The target, a bacterial ATP-binding protein: MIRKPTLYLMCGLPGSGKTTLAKRLEQDAPALRLTPDEWMIPLYGEGIGEPDTIVRWNDAHDRVERIQWQIAERALQLGMNVVLDFGVWSREEREDFRTRAAGVGARSELILLDEPLDVLKTRVKARNSATGEAAYPISEAELERWHAVFQPPSRDELEPRE

The starting nanobody: QVQLVESGGGLVRPGGSLRLSCAASGSTISIYTMGWYRQAPGKQRELVARISNDGSIKYADSVKGRFTISRDNAKNAVYLQMNSLKPEDTAVYYCNAIKLASRGYDYWGQGTQVTVSS

Modelled complex:
């Protein structure tokens, strides 16, 4: 009882360096890291993310996140730290995960990676061009819309919760 | 998962009004940031108005004071009241829903034509 596990919530848009930092935290905490994008191609194949005739990227990604949360919840109950590399772009979603963590006796901490839009665009463009990279290429228009609706964390959100 | 169907477009004279409706099904809009975009021939799709799930609203500068976005979560619908219409407002208008989870999940309607001409 002298040590509670921590849920680390990685918050950032594509191209922010979120997953790079999540991998470092996995090693240093140590923690179980859950990155949905890593599961997409192994589960659904290289074609996921094309104009959808069978399985839409958004629905598949949402299912991966739901299963990964079940794993996270059990890991926290067993006393393991967890890095949730989900992005958590909305204030409501961040609060929901922190409430779930408290419900299993875990601490939570939000890790914000905030980069200018032009930096994000450059990195995403390079990622889209890389062979064998993440399953879903992200358009500049998508990134601009997501950047515009991203709900930056408040100062209170950046404080750890016991 | 969410499906969006626009209605209310049509032909209208300059200075007139139209009310666009976006009916959502398959999911409640209460968890989405809803928006209206428009695309004129030969132009890129542009933001007209956005209303987040917490009620925050943003308008494109070109429509401020003339257009009003609203949402009715009980009816699972979003509206765009367009007043003082100008020929420059002629476009296909698209309803958009963005679910803010791990990332933005975009959903689009098929669009409704608005034509402003004498």
């Amino acid at each position: 009882m002298i040590r509670k596990p921590t849920l680390y919530l990685m918050c950032g848009l594509p191209g922010s360096g979120k997953t790079t930092l999540a991998k470092r935290l996995e090693q240093d905490a140590p923690a179980l890291r859950l990155t949905p994008d890593e599961w997409m191609i192994p589960l659904y194949g290289e074609g996921i993310g094309e104009p959808d005739t069978i399985v839409r990227w958004n629905d598949a990604h949402d299912r991966v996140e739901r299963i990964q949360w079940q794993i996270a919840e059990r890991a926290l109950q067993l006393g393991m730290n967890v890095v949730l590399d989900f992005g958590v772009w909305s204030r409501e979603e961040r609060e929901d995960f922190r409430t779930r963590a408290a419900g299993v006796g875990a601490r939570s901490e939000l890790i914000l990676l905030d980069e200018p839009l032009d930096v994000l665009k450059t990195r995403v463009k390079a990622r889209n061009s890389a062979t064998g990279e993440a399953a879903y290429p992200i358009s500049e228009a998508e990134l601009e819309r997501w950047h515009a609706v991203f709900q930056p964390p408040s100062r209170d959100e950046l404080e750890p919760r016991e | 998962q969410v499906q969006l169907v626009e209605s209310g477009g049509g032909l209208v004279r300059p200075g007139g009004s139209l009310r666009l409706s976006c009916a959502a099904s398959g999911s409640t809009i209460s968890i989405y940031t809803m928006g209206w975009y428009r695309q004129a021939p030969g132009k890129q799709r542009e933001l007209v108005a956005r209303i987040s799930n917490d009620g925050s609203i943003k308008y494109a500068d070109s429509v401020k004071g003339r257009f009003t976005i609203s949402r009715d979560n009980a009816k699972n619908a979003v509206y765009l009241q367009m007043n003082s219409l100008k020929p420059e407002d002629t476009a296909v208008y698209y309803c958009n829903a963005i679910k803010l989870a791990s990332r933005g999940y975009d959903y689009w309607g098929q669009g409704t034509q608005v034509t402003v001409s004498s």

Numbering runs sequentially along each chain and follows no antibody scheme. All structures and binding outcomes here were computed, and none was measured.

On the target, the site combined an acidic stretch (D62, E65, E92, E93), a hydrophobic surface (F86, W89, W146, V149) and the basic R145. The nanobody engaged it mainly through CDR3, while its framework residues Y37 and W108 lay against target R145.

## Trial 1: I31L/K99R/R103Y

In the starting binder, I31 in CDR1 and K99 in CDR3 had no steady partner, while R103 in CDR3 rested on target W89 and W146. The modelled interface after I31L/K99R/R103Y was plausibly more stable, and this became the working design.

R99 formed a salt bridge with target D62, Y103 settled against target W57 and H61, and L31 grazed target E92. The new charge pair may have helped, but no mutation was isolated.

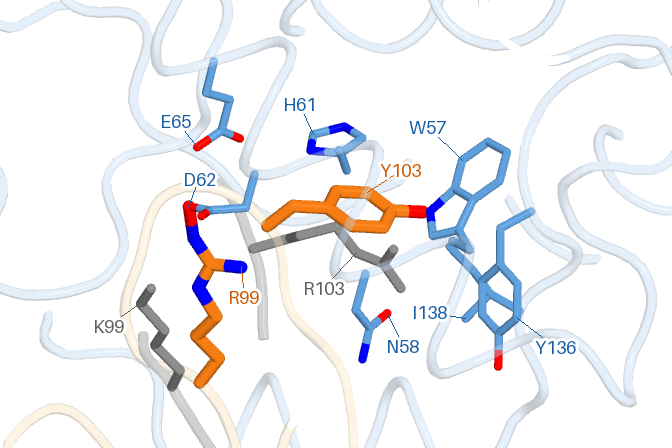
R103Y and K99R near target W57, H61 and D62, with old side chains gray, new ones orange and target residues blue. Here and below, any dashes link polar atoms that lie close in one sampled model; some don't hold up in repeat predictions, and the text doesn't count them.

## Trial 2: R50S/D54G/Y103L

In CDR2, R50 lay against target V149 and D54 brushed target Q151, while Y103 in CDR3 contacted target W57 and H61. Judged against the working design, R50S/D54G/Y103L conferred greatly diminished predicted binding and was dropped.

No reliable pose emerged, so the contacts could not show which mutation did the damage.

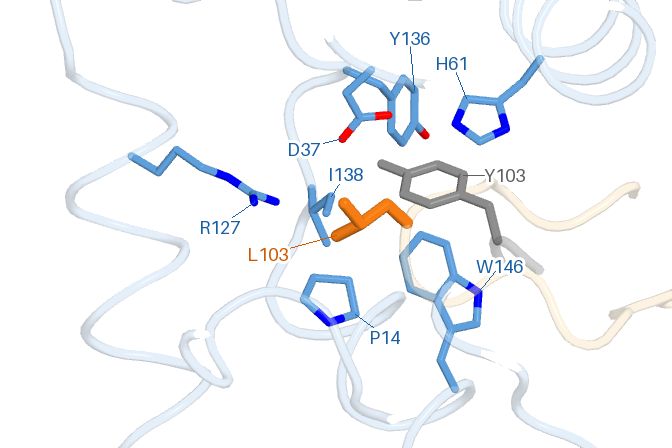
Y103L, laid onto the earlier design's pose, near target H61, Y136, I138 and W146.

## Trial 3: I98F

I98 in CDR3 sat against target R145, W146 and V149. Under I98F, predicted affinity fell sharply, and isoleucine stayed.

The variant could not be placed with confidence. A rigid aromatic ring was probably too large for a space that suited a branched aliphatic side chain.

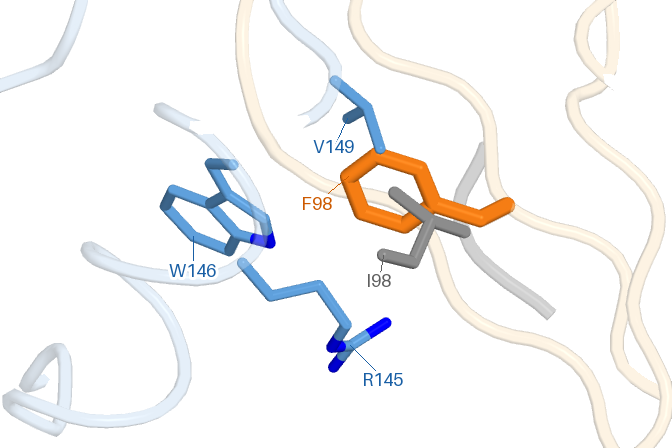
I98F beside target R145, W146 and V149.

## Trial 4: D54I/Y103S

Binder D54 made slight contact with target Q151, and Y103 leaned on target W57 and H61. The modelled interface after D54I/Y103S was plausibly less stable, and neither mutation was kept.

The binder's I54 only grazed target E92, and S103 skimmed target W57, N58, H61 and E65. Lost ring packing was one possible cost, though it could not be separated from the CDR2 change.

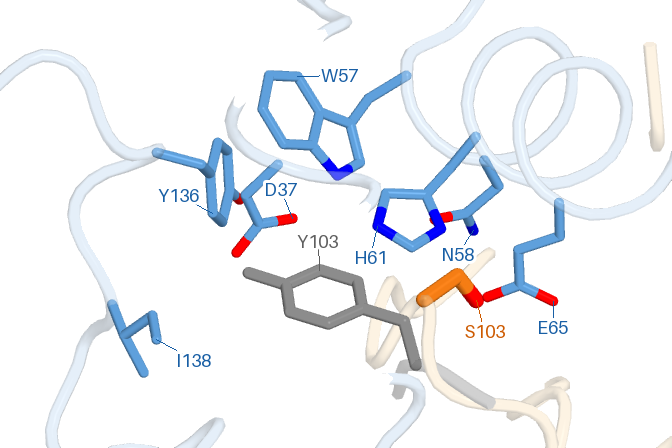
Y103S among target W57, N58, H61 and E65.

## Trial 5: R99E/L100I/G104A

Within CDR3, R99 paired with target D62, L100 touched target V149, and G104 lightly met target W89 and W146. R99E/L100I/G104A was predicted to confer much weaker binding than the working design and was discarded.

There was no dependable pose to inspect. Reversing a charge beside target D62 may have caused repulsion, although altered branching at 100 or the loss of a flexible glycine could also have disturbed the loop.

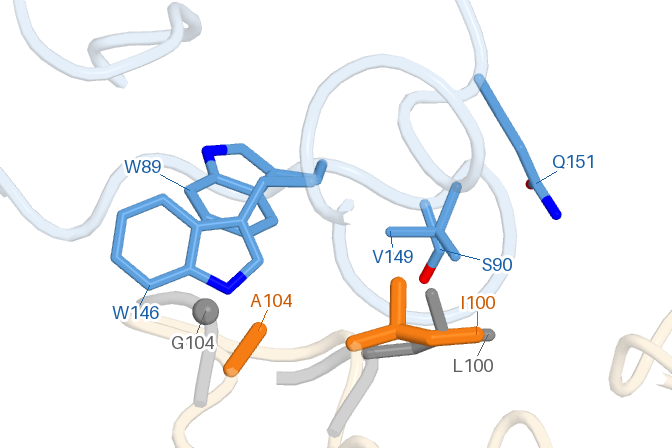
L100I and G104A near target W89, W146 and V149.

## Trial 6: S102K

S102 in CDR3 hydrogen-bonded to target E65 and nestled against target F86. Under S102K, computed affinity moved steeply downward, so serine remained.

K102 instead met target N58 and formed a salt bridge with target D62, while binder Y105 lost its packing against target N58. Lysine probably could not fit where serine had sat, and the new charge pair did not compensate.

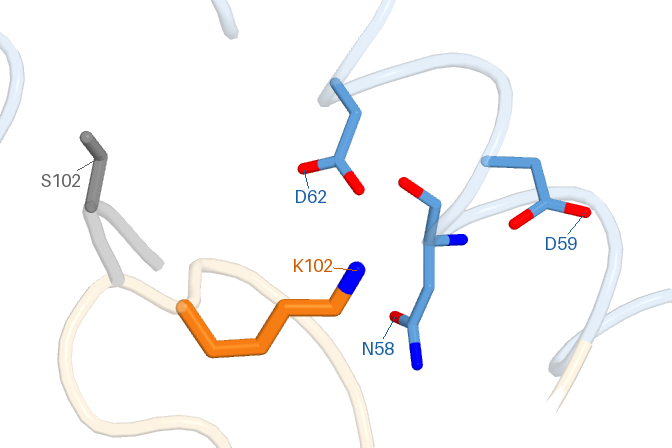
S102K near target N58, D59 and D62, with the old binder laid onto the new pose.

## Trial 7: Y103D

The ring of binder Y103 lay against target W57 and H61. After Y103D, the predicted interface was plausibly as stable as before, and the working design kept tyrosine.

D103 came close to the like charge of target D37. Elsewhere, the binder's G104 backbone gained a hydrogen bond to target W146 and Y105 reached target Y136, while I98 lost contact with target R145. Gains and losses may have cancelled, and the ring at 103 appeared dispensable.

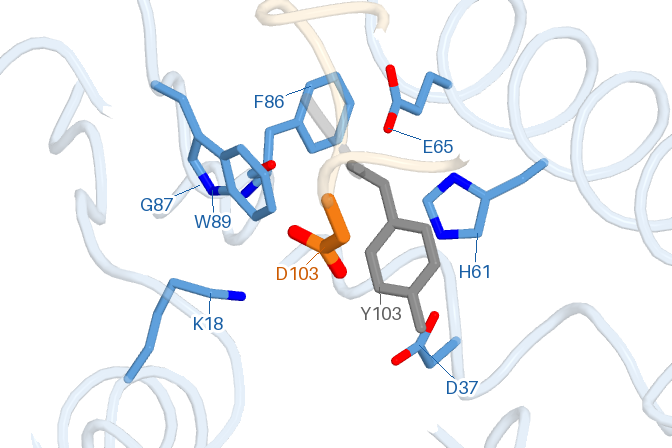
Y103D near target K18, D37 and H61.

## Trial 8: A101R

A101 in CDR3 made only glancing contact with target W89. Judged against the working design, A101R conferred improved predicted binding and was carried forward.

R101 formed salt bridges with target E65 and E93, and binder L100 gained a backbone hydrogen bond with target W89, although Y103 slipped off target W57. The long cationic side chain likely reached acidic groups that alanine had left unused.

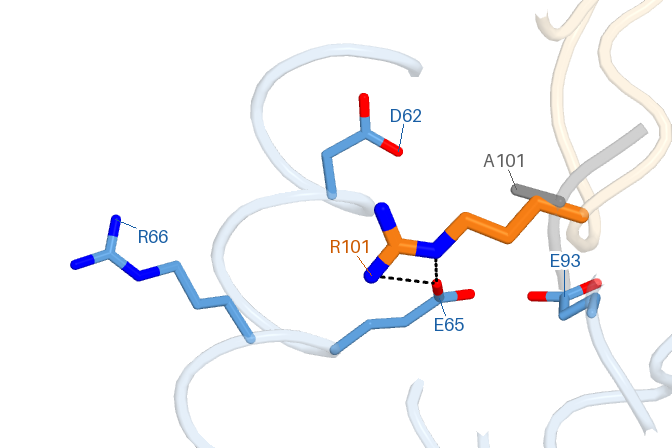
A101R among target D62, E65, R66 and E93.

## Trial 9: S52I

S52 in CDR2 hydrogen-bonded to target Q151. Under S52I, the binder's expected affinity moved downward, and the mutation was set aside.

I52 rested on target V149 instead. That hydrophobic contact apparently did not repay the loss of a small polar side chain.

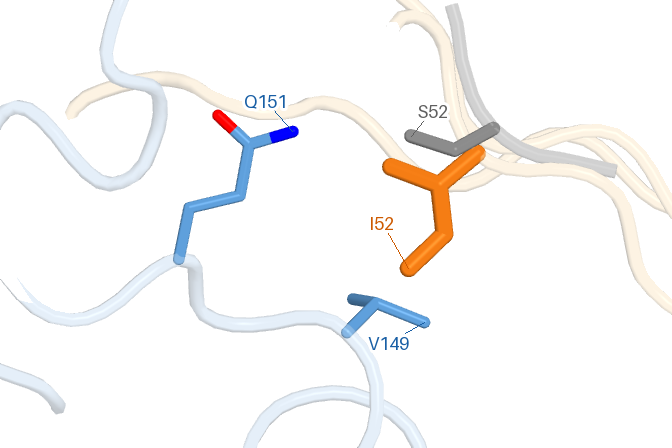
S52I beside target V149 and Q151.

## Trial 10: D106E

D106 in CDR3 held a salt bridge with target R145 and a hydrogen bond to target W146. The computed interface after D106E was plausibly more stable, and the mutation joined the working design.

E106 kept those interactions and also packed against target R145, despite approaching the like-charged target E142. Binder L100 gained target F150 and Y103 regained target W57, while R99 lost its bridge to target D62 and L100 its backbone bond to target W89. The extra methylene may have let the loop resettle while preserving the charge pair.

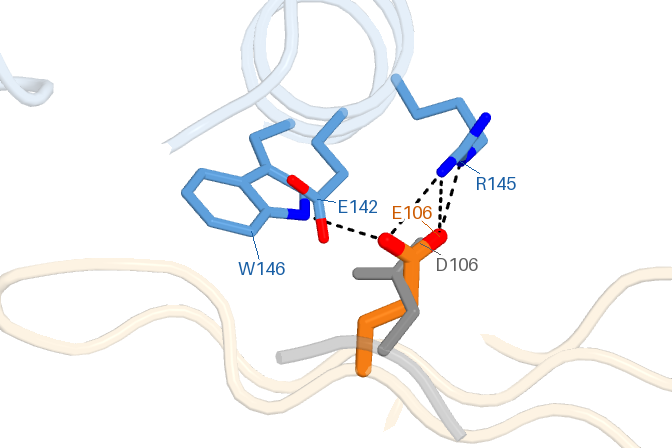
D106E beside target E142, R145 and W146.

## Trial 11: E106H

Binder E106 engaged target R145 and W146 and lay near target E142. Relative to the working design, E106H conferred far weaker predicted binding and was not adopted.

No trustworthy pose was found. Histidine, being mostly neutral, would remove any repulsion from target E142 but also the salt bridge, which probably mattered more.

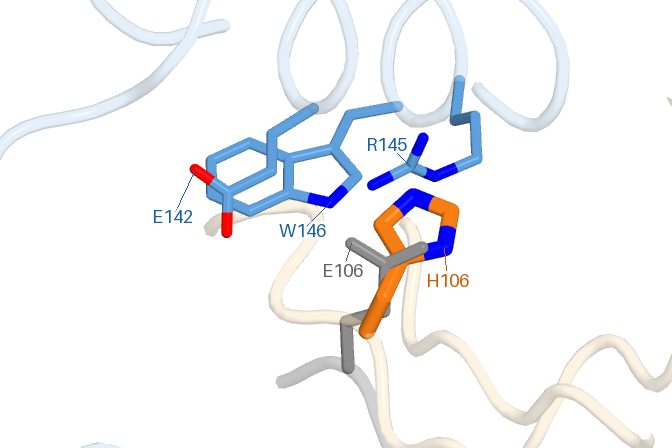
E106H, laid onto the earlier design's pose, near target E142, R145 and W146.

## Trial 12: E106V

E106V replaced the same glutamate, the partner of target R145 and W146, with a short hydrophobic residue. Predicted affinity dropped sharply, and glutamate stayed.

The binder again lacked a reliable placement. Taken with aspartate, glutamate and histidine, valine suggested that this position needed a carboxylate.

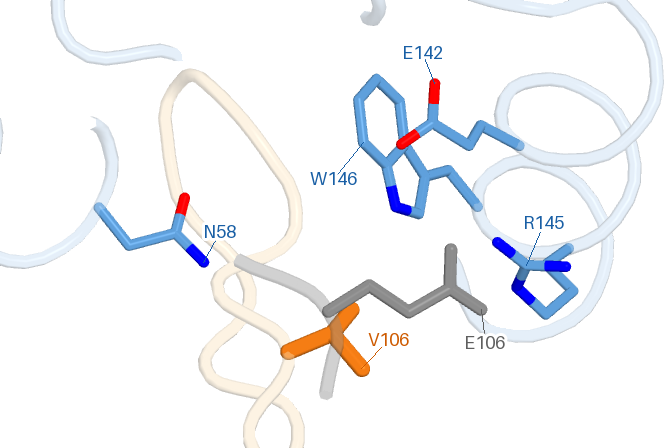
E106V near target N58, E142, R145 and W146.

## Trial 13: S102A/Y105K

In CDR3, S102 now hydrogen-bonded to target H61 and shared a backbone bond with target F86, while Y105 lay across target N58, H61 and D62. The modelled interface after S102A/Y105K was plausibly more stable, and both mutations were kept.

A102 fitted against target E65 and F86. K105 preserved packing with target N58 and H61 and added salt bridges to target D62 and E65, while binder R101 gained a backbone hydrogen bond with target V88. Better charge matching was a likely contributor, though the mutations were not tested singly.

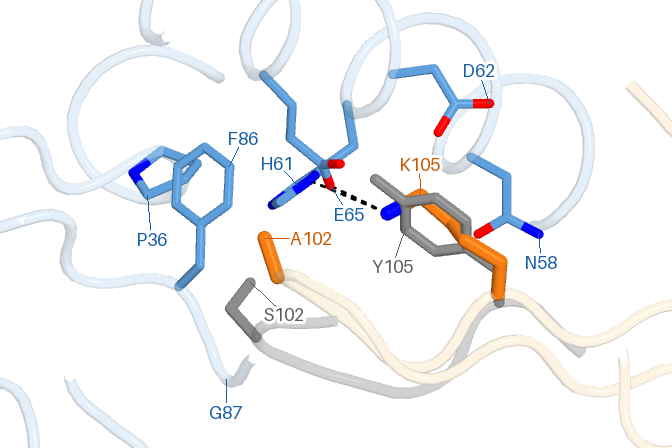
S102A and Y105K among target N58, H61, D62, E65 and F86.

## Trial 14: R50L/S52I

In CDR2, R50 rested on target V149, and S52 by now only brushed target Q151. Against the working design, R50L/S52I conferred greatly diminished binding in the prediction and was dropped.

L50 still met target V149 and I52 pressed against target Q151, but binder L31 lost target E92, and L100 lost target W146 and F150. The hydrophobic pair may have shifted the binder enough to unseat its neighboring loops.

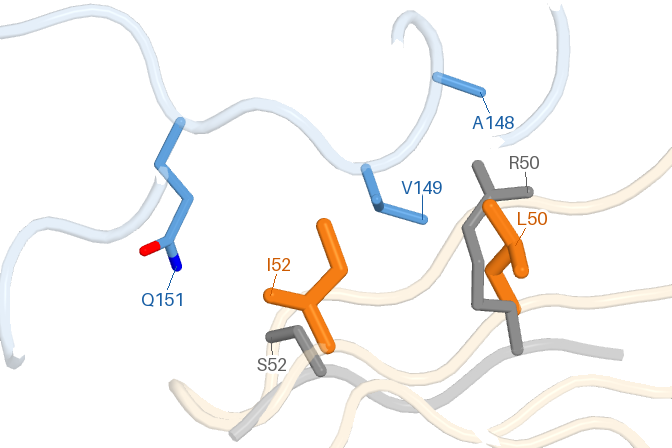
R50L and S52I beside target A148, V149 and Q151.

## Trial 15: L31I/K105Y

L31I/K105Y restored two starting residues, replacing a leucine that touched target E92 and a lysine that bridged target D62 and E65. Predicted affinity moved downward, so L31 and K105 remained.

I31 had no steady partner, and Y105 offered hydrogen bonds to target H61 and E65 in place of the salt bridges. Binder R101 also lost its backbone bond with target V88. This was consistent with a preference for positive charge at 105, though position 31 could have contributed.

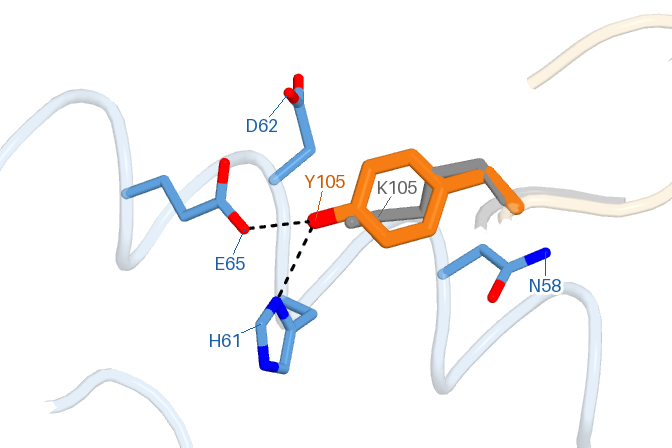
K105Y among target N58, H61, D62 and E65.

## Trial 16: R50L/S52L

Binder R50 contacted target V149, and S52 sat at the edge of target Q151. The computed interface after R50L/S52L was plausibly far less stable, and the working design was unchanged.

L50 lay on target A148 and V149 and L52 on target Q151, yet binder L31 and L100 lost the same contacts as in trial 14. Bulk at 52 was a reasonable suspect given trial 9, but R50L was never tested alone.

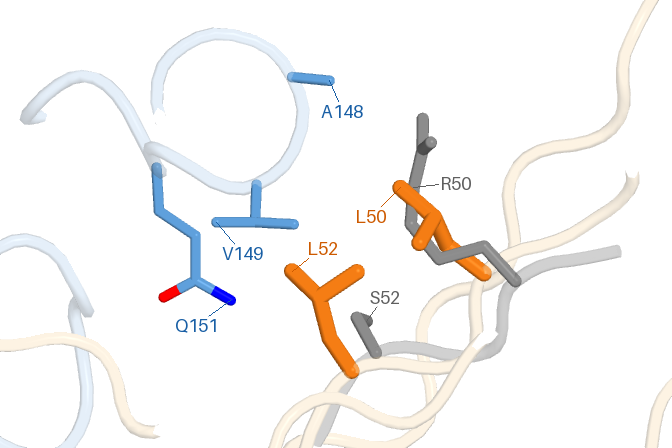
R50L and S52L beside target A148, V149 and Q151.

## The final design and what the target favored

The best design overall: QVQLVESGGGLVRPGGSLRLSCAASGSTISLYTMGWYRQAPGKQRELVARISNDGSIKYADSVKGRFTISRDNAKNAVYLQMNSLKPEDTAVYYCNAIRLRAYGKEYWGQGTQVTVSS

It carried I31L/K99R/A101R/S102A/R103Y/Y105K/D106E and was predicted to bind far better than the starting nanobody, with a confidently modelled interface.

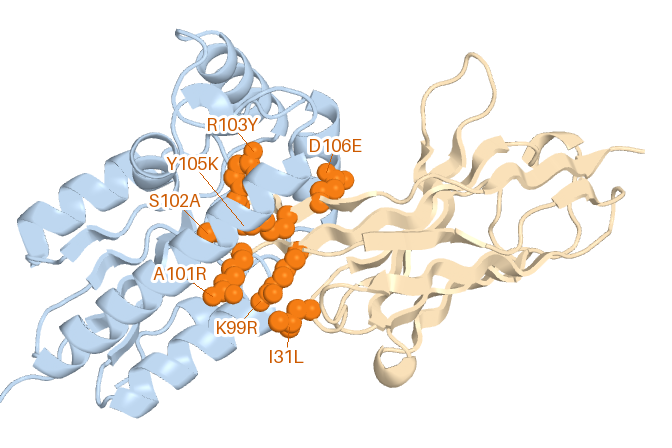
The final complex, with the target pale blue, the binder pale orange and side chains that differ from the start as orange spheres.

The predictions favored a CDR3 that matched the target's charges on both sides of a hydrophobic center. On the acidic side, binder R99 finished paired with target E93, R101 with target E65, and K105 with target D62 and E65. On the other side, target R145 and W146 called for an acid at binder position 106, preferably glutamate. Between them, the aliphatic I98 and L100 covered target W146 and V149. Position 102 suited a small residue, whereas 103 accepted aspartate about as well as tyrosine.

Outside CDR3, the favored design kept L31 against target E92, R50 against target V149, a serine at 52, and Y37 and W108 against target R145. The predictions argued against phenylalanine at 98, a long side chain at 102, loss of the acid at 106 and bulky hydrophobic substitutions in CDR2. They also disfavored an acid at 99, although that was tested only alongside other mutations.